Scientist: The target is a CARD domain-containing protein from Protacanthopterygii: IHHLLGQKNNRVEFVDRHRSALIQTVTMVMPIADDLLQRGMMQGEKYAIIHAARTSQDQMRELYKILNNGEVKSAFYKILQDKERFLVQDLGGSIHTGARAHTHTPSNAE

The starting nanobody, numbered sequentially along its chain, is: DVQLVESGGGLVQAGGSLRLSCAASGFTSDPFLMYWGRQAPGKGREWVSGIVIDRGLIAYASSVKGRFTISRDNAKNTLYLQMNNLKPEDTALYYCVKETYVYSGGGRYYEPYDYWGQGTQVTVSS

Predicted complex (target, then binder):
């Protein structure tokens, strides 16, 4: 259980730390909103506002307004891992090769 | 030009059941979302359950999941809420909402446009 709590804190921290990058880069926002709605973590009126926004950036800005506690932020992270796996890896990933060759810079070494 | 009229509320003992209806008239475009909300005395609004029409999704608030069932009769333009195993905590004014869009910017944008019913009172006695 201690391990699970540590993972949750890391997920919340990721969501807070990368707010600007996620707003600018996540384009498929409605699948994320669908999942949050299905989990009971998003109200219908908020879903409608997100659905109506003109750009993915505005959709993400509206979505971030409902990420108001650790449980919702953790769920959002899990959904990102499922639907935006490579973006999550690029933002949170560093590859340690024994020589500590990489940092938190987004990876272009596909 | 839109009316939503809720019905089916009333007084019921804990453990009982009620079926709410929301009859919709005057709509010129299909909804994308219809839902039930509720407001208990002295409290804020609480979203209860909704149907996302264009995605075929049904969702429930955790407080009512397993006890309430939402449905829609497209032919009658009516939204239903079957409420089972009612608890005193379910006491509230229940209202339906239809979310739709109007085109703006010369037809290039959707803008949300909400229609609200007056509500129907549900009172659950212990």

The complexes are computer models, so every structure and binding outcome is a prediction rather than a measurement.

Up, down or flat: binding after D114A in the binder's CDR3?

Colleague: Up, by prediction, so this becomes the running best. Neither Asp114 nor the alanine keeps steady contact with the target. Elsewhere, binder Tyr101 stops packing on target His51, and binder Tyr109 leaves target Arg54. The contacts don't explain the gain.

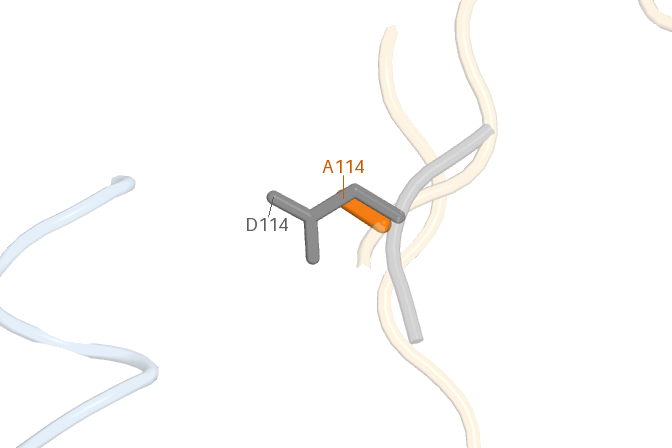
D114A, with no target residue near enough to draw; close-ups show old side chains in gray, new ones in orange and target residues in blue. These views use one predicted model apiece and draw its polar contacts as dashes; some don't hold up in repeat predictions, and the text doesn't count them.

Scientist: Is binding enhanced by F32T in CDR1 together with R55K in CDR2?

Colleague: No, predicted binding is greatly diminished, and the model cannot place the binder reliably. Phe32 had rested on target Ala48 and His51, while Arg55 lay against target Met30 and formed a salt bridge with Asp34. Threonine offers much less surface and lysine a smaller charged group, so either could be responsible.

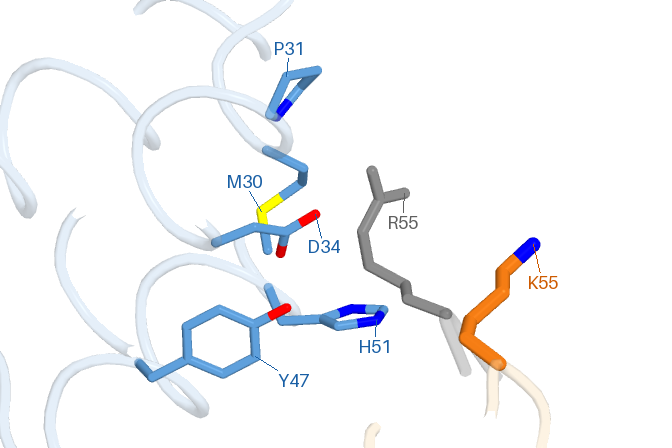
R55K laid onto the earlier pose, near target Met30, Asp34 and Tyr47.

Scientist: Is it true that L57I, in CDR2, binds more poorly than the running best?

Colleague: Yes, far more poorly in the prediction, with no dependable pose. Leu57 packs against Asp34 on a target helix. Isoleucine is just as large and greasy but branches closer to the backbone, which suggests that this spot selects for shape.

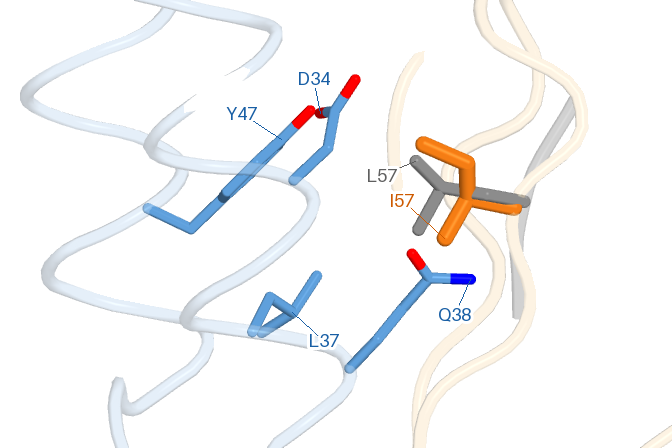
L57I beside target Asp34, Leu37, Gln38 and Tyr47.

Scientist: Do D54E in CDR2 and Y110H in CDR3 weaken or strengthen the grip?

Colleague: They are predicted to weaken it severely, leaving the binding mode uncertain. Both original residues meet target His51: Asp54 hydrogen-bonds and packs with it, and Tyr110 lies on it and Ala52. Glutamate's extra carbon could misplace the acid, while histidine is smaller and more polar than tyrosine. The two effects can't be separated.

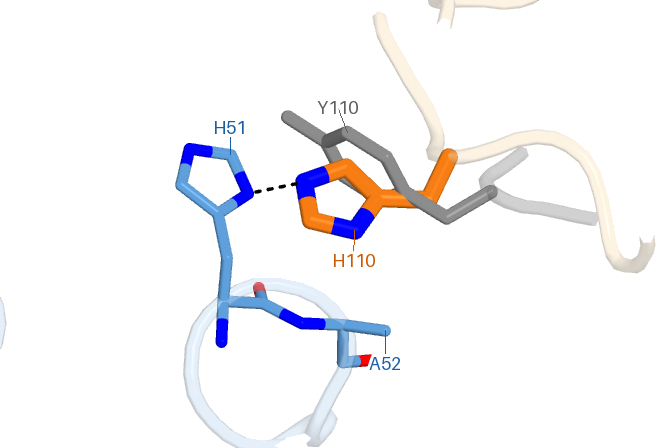
Y110H near target His51 and Ala52.

Scientist: L33F in CDR1, paired with D54E: good idea or bad idea?

Colleague: Bad idea, by the model: binding drops sharply and no convincing complex forms. Leu33 sits on target Gly44 and Ala48, where a phenyl ring may not fit. Asp54's hydrogen bond to target His51 is also at stake again. D54E is suspect after two poor designs, though each had a second change.

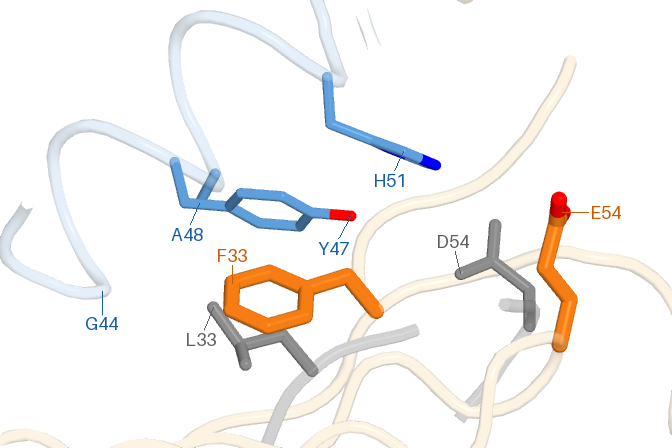
L33F and D54E near target Gly44, Tyr47, Ala48 and His51.

Scientist: Do Y110R and P112I, both in CDR3, make this a better binder?

Colleague: Yes, predicted binding improves, and both enter the running best. Arg110 trades tyrosine's packing for a hydrogen bond to the backbone of target Ala52, despite nearing the like-charged target Arg54. Pro112 had no steady contact, whereas Ile112 covers target Ala48 and Ala52, small nonpolar residues that suit a hydrocarbon partner.

Binder Tyr101 also gains packing and a backbone-directed hydrogen bond at target His51, and framework Lys65 bonds to the backbone of target Gln38, while binder Tyr35 leaves target Gly44. Neither change can take the credit alone.

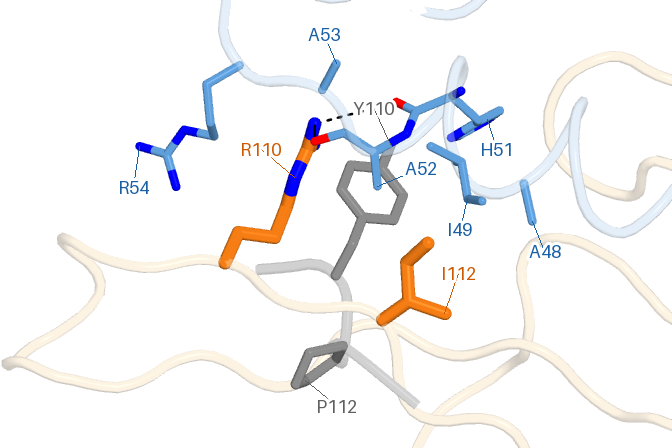
Y110R and P112I, with the old binder laid onto the new pose, near target Ala48, His51, Ala52 and Arg54.

Scientist: Up, down or flat: I58G in CDR2 with R108Q in CDR3?

Colleague: Far down in the prediction, without a trustworthy pose. Ile58 only grazes target Gln38, and Arg108 bonds to target Arg54 through its own backbone, which glutamine could also do. Glycine might loosen the CDR2 strand, but the contacts alone don't account for such a loss.

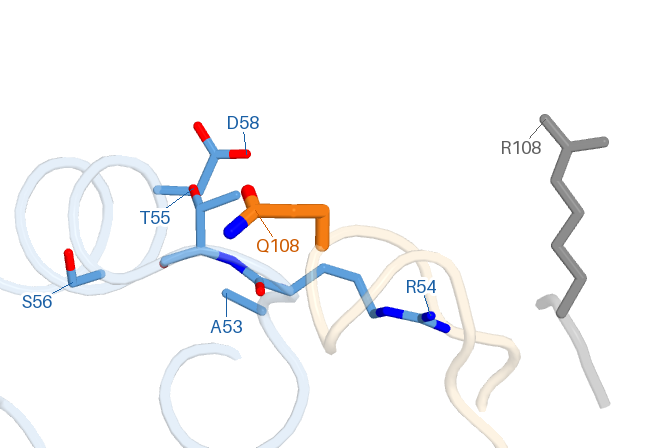
R108Q laid onto the earlier pose, near target Ala53, Arg54 and Thr55.

Scientist: Is binding enhanced by L33W and Y35G, both in CDR1?

Colleague: No, it is expected to be much diminished, and the binder finds no clear position. Leu33 packs on target Gly44, and Tyr35 brushes Glu45. A target glycine lets the binder approach closely, so tryptophan may crowd the helix. Removing the tyrosine ring could also leave a hole.

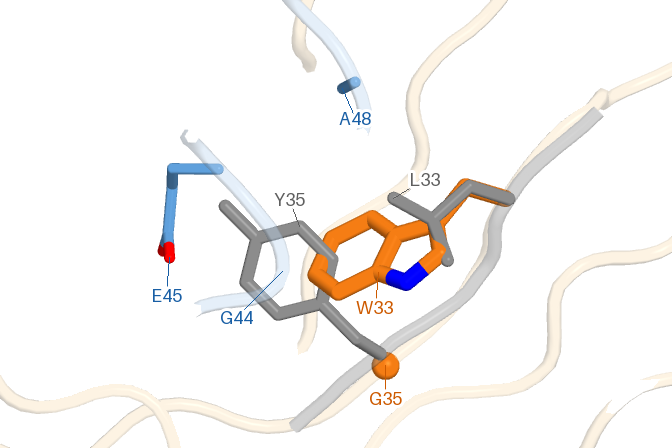
L33W and Y35G facing target Gly44, Glu45 and Ala48.

Scientist: Would I be right that E99F with I112P, in CDR3, binds more poorly?

Colleague: No, predicted binding is comparable, and the running best stays. Glu99 packed on target Ala48, and Phe99 reaches Glu45 too. Pro112 keeps isoleucine's partners, target Ala48 and Ala52, and adds Ile49. Binder Leu33 gains target Ala48, but Tyr101 loses its hydrogen bonds to the target backbone at His51 and Ala52. Gains and losses may cancel.

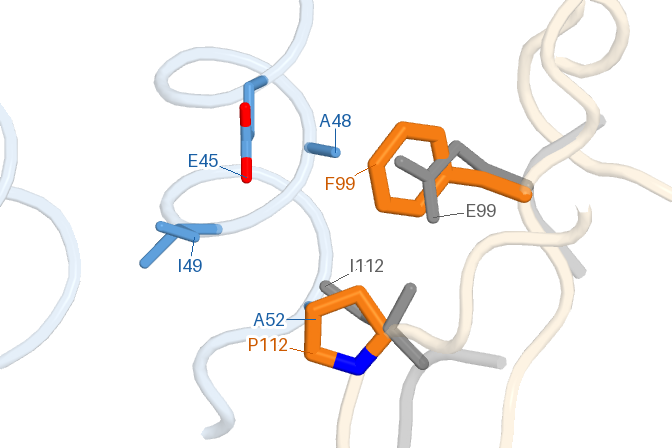
I112P and E99F beside target Glu45, Ala48, Ile49 and Ala52.

Scientist: Does Y101Q, in CDR3, weaken or strengthen the grip?

Colleague: It greatly weakens the modelled grip. Tyr101 packs on target His51 and Ala52, hydrogen-bonding to both backbones and to the histidine side chain. Glutamine hardly reaches His51, and binder Arg108 loses its bond to target Arg54. A flexible polar side chain seems a poor substitute at this end of the helix.

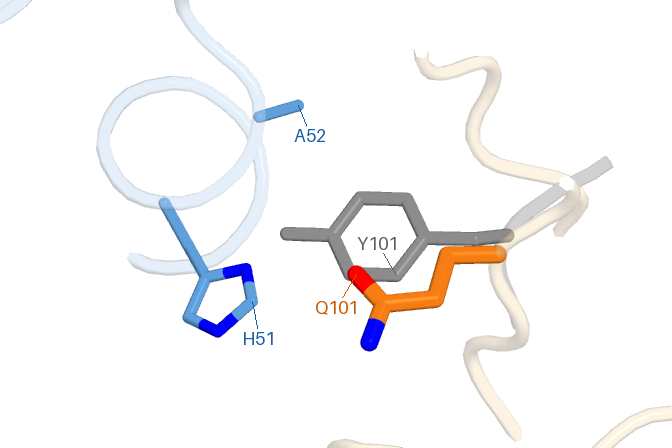
Y101Q near target His51 and Ala52.

Scientist: R108V on its own: good idea or bad idea?

Colleague: Neither; predicted binding holds steady, so Arg108 stays. Valine makes no lasting target contact, so the backbone hydrogen bond to target Arg54 appears dispensable. That points toward I58G as the trouble in the earlier pair, although glutamine and valine need not behave alike.

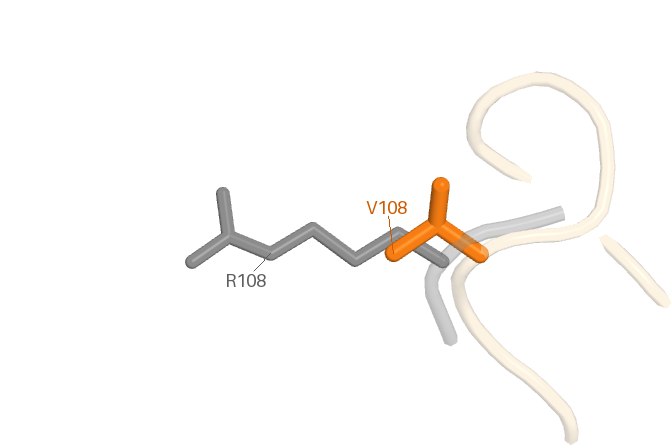
R108V, with no target residue near enough to draw.

Scientist: Do Y101L and I112S, in CDR3, make this a better binder?

Colleague: No, it is predicted to be about the same, and neither is kept. Leu101 lacks tyrosine's hydrogen bonds but still packs on target Ala52. Ser112 retains only target Ala48, and binder Lys65 loses its bond to target Gln38. Compared with glutamine, leucine suggests that nonpolar packing at 101 matters more than hydrogen bonding, though the serine clouds the comparison.

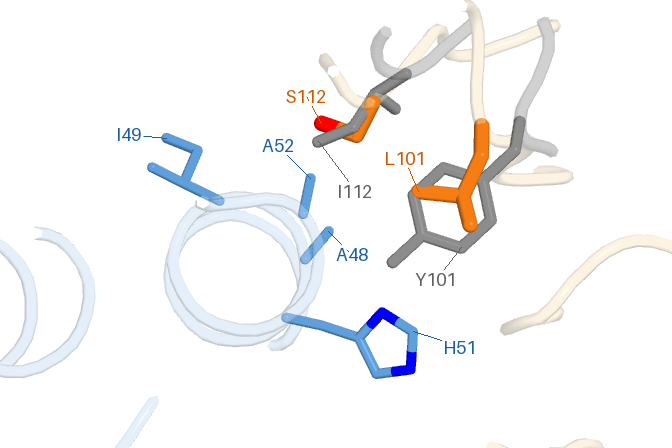
Y101L and I112S near target Ala48, Ile49, His51 and Ala52.

Scientist: Up, down or flat: binding after R110E in CDR3?

Colleague: Down, according to the model. Glu110 replaces a like-charge encounter with a salt bridge to target Arg54, packs on target Ala52 and bonds to it backbone to backbone. But arginine's side-chain bond to the Ala52 backbone is gone, as are binder Tyr101's bond to that backbone and Arg108's to Arg54. An exposed salt bridge may be worth too little to pay for the rearrangement.

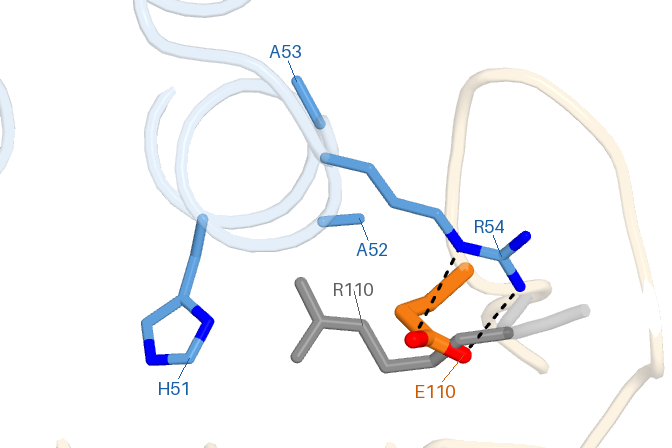
R110E beside target His51, Ala52, Ala53 and Arg54.

Scientist: Is binding enhanced by F32L in CDR1 with I58F in CDR2?

Colleague: No, computed binding is greatly diminished. Leu32 keeps target His51 but loses Ala48, and Phe58 skims target Gln38 just as isoleucine did. Binder Arg110 gains a bond to the backbone of target Ala53, but Arg55 leaves target Met30 and Tyr101 loses its bond to Ala52. The ring at 32 may be needed to span the helix, though Phe58 could share the blame.

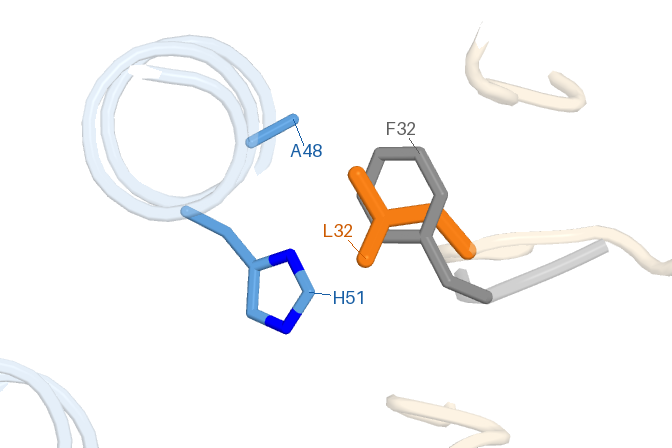
F32L next to target Ala48 and His51.

Scientist: Is it true that L33I with Y35S, in CDR1, binds more poorly?

Colleague: Yes, much more poorly by prediction, with no reliable placement. Isoleucine alters the shape that meets target Gly44, and serine removes the ring beside target Glu45. Every replacement of Leu33 so far has fared badly, but always alongside another change, so its importance remains an inference.

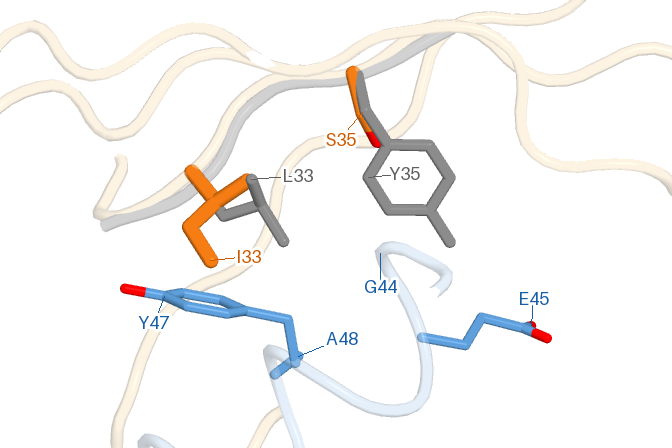
L33I and Y35S laid onto the earlier pose, near target Gly44, Glu45, Tyr47 and Ala48.

Scientist: Does R55K alone weaken or strengthen the grip?

Colleague: It weakens the predicted grip drastically, and the pose becomes uncertain. Keeping the positive charge is therefore not enough. Arginine's longer reach and flat guanidinium group probably let it pair with target Asp34 while lying on Met30. This change could by itself explain the earlier loss alongside F32T.

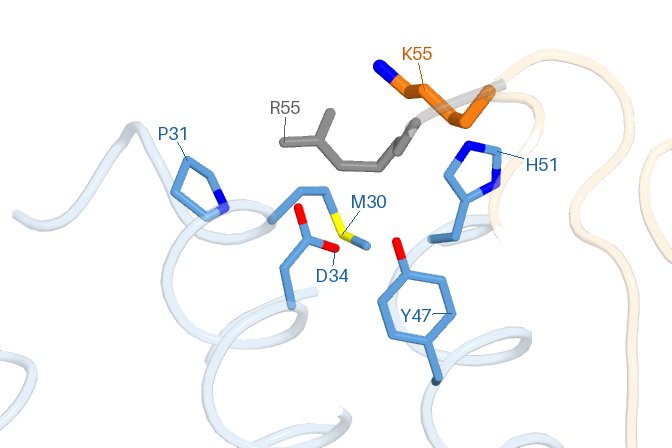
R55K near target Met30, Pro31 and Asp34.

Scientist: F32E in CDR1 and R108E in CDR3: good idea or bad idea?

Colleague: Bad idea; modelled binding plunges, with no credible pose. Phe32 covered target Ala48 and His51, and Arg108 made a backbone bond to target Arg54. Since position 108 tolerated valine, putting a charge in place of the packed ring is the likelier cause, though unproven.

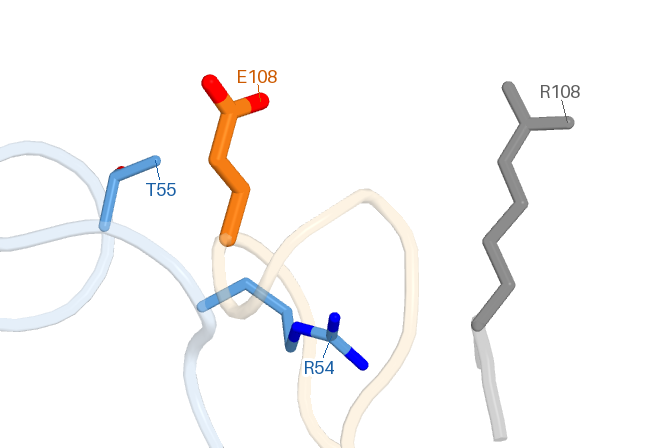
R108E laid onto the earlier pose, near target Arg54 and Thr55.

Scientist: Do A59V in CDR2 and R110F in CDR3 make this a better binder?

Colleague: No, a far worse one in the prediction, which settles on no firm arrangement. Ala59 fits against target Leu37 and Gln38, where valine may be too bulky. Phenylalanine cannot supply Arg110's side-chain bond to the target Ala52 backbone. Earlier designs accommodated tyrosine at 110, which makes me suspect the valine more.

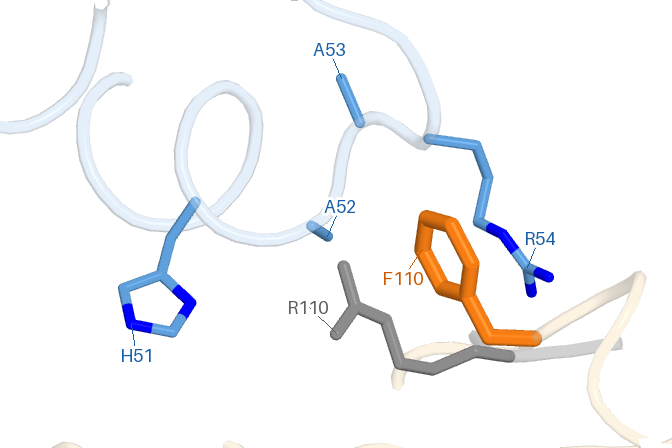
R110F laid onto the earlier pose, near target His51, Ala52 and Arg54.

Scientist: Up, down or flat: E99F with G107N, both in CDR3?

Colleague: Up, by prediction, and both join the running best. Phe99 packs on target Glu45 as well as Ala48, and removes a negative charge from that acidic residue's neighborhood. Position 107 has no steady contact before or after. Binder Tyr35 regains target Gly44, while Tyr101 loses its bond to the Ala52 backbone. The ring is a plausible contributor, but E99F was neutral with I112P, and neither change is isolated.

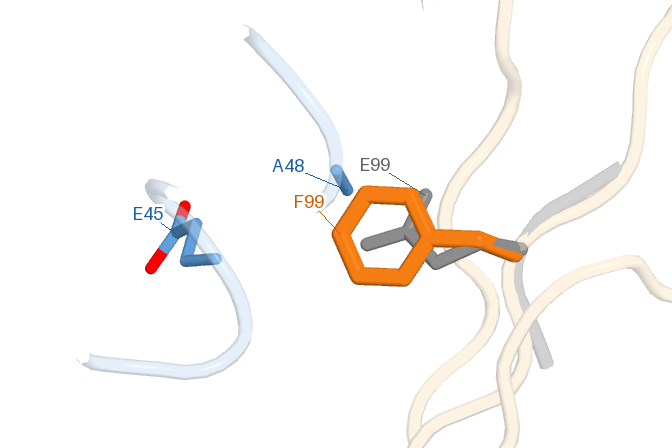
E99F beside target Glu45 and Ala48.

Scientist: Which design is best overall?

Colleague: That one, carrying E99F, G107N, Y110R, P112I and D114A. It is predicted to bind far better than the start, with a confidently modelled interface: DVQLVESGGGLVQAGGSLRLSCAASGFTSDPFLMYWGRQAPGKGREWVSGIVIDRGLIAYASSVKGRFTISRDNAKNTLYLQMNNLKPEDTALYYCVKFTYVYSGGNRYREIYAYWGQGTQVTVSS

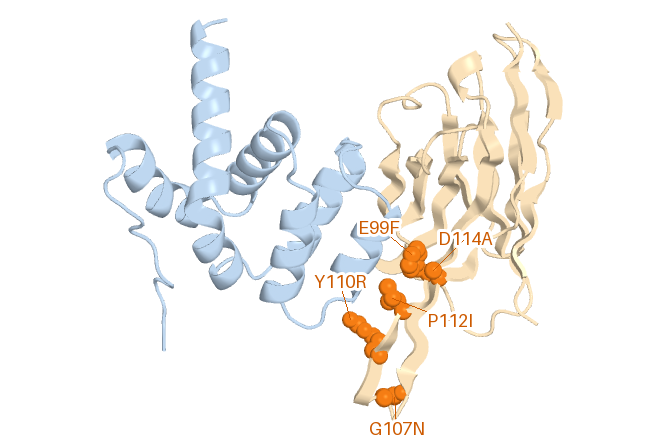
The whole final complex, with the target pale blue, the binder pale orange and side chains that differ from the start as orange spheres.

Scientist: What does this target want from a binder?

Colleague: The predictions favor a close fit on two helical stretches. Along target Met30 to Gln38, they favor binder Arg55 for the salt bridge to Asp34, Leu57 for its shape, and probably a small residue at 59.

Along target Gly44 to Ala52, they favor nonpolar cover, with tyrosine or possibly leucine at binder position 101. Paired changes suggest keeping Phe32, Leu33 and Tyr35, plus the short Asp54 that bonds to target His51. Phe99, Arg110 and Ile112 belong to improved designs, although 112 seems tolerant, as does 108. Alanine is favored over aspartate at 114, away from the interface.

The clearest things to avoid are lysine at 55, isoleucine at 57, glutamine at 101 and, less severely, glutamate at 110. Against this target, neither a conservative swap nor a new salt bridge assures better predicted binding.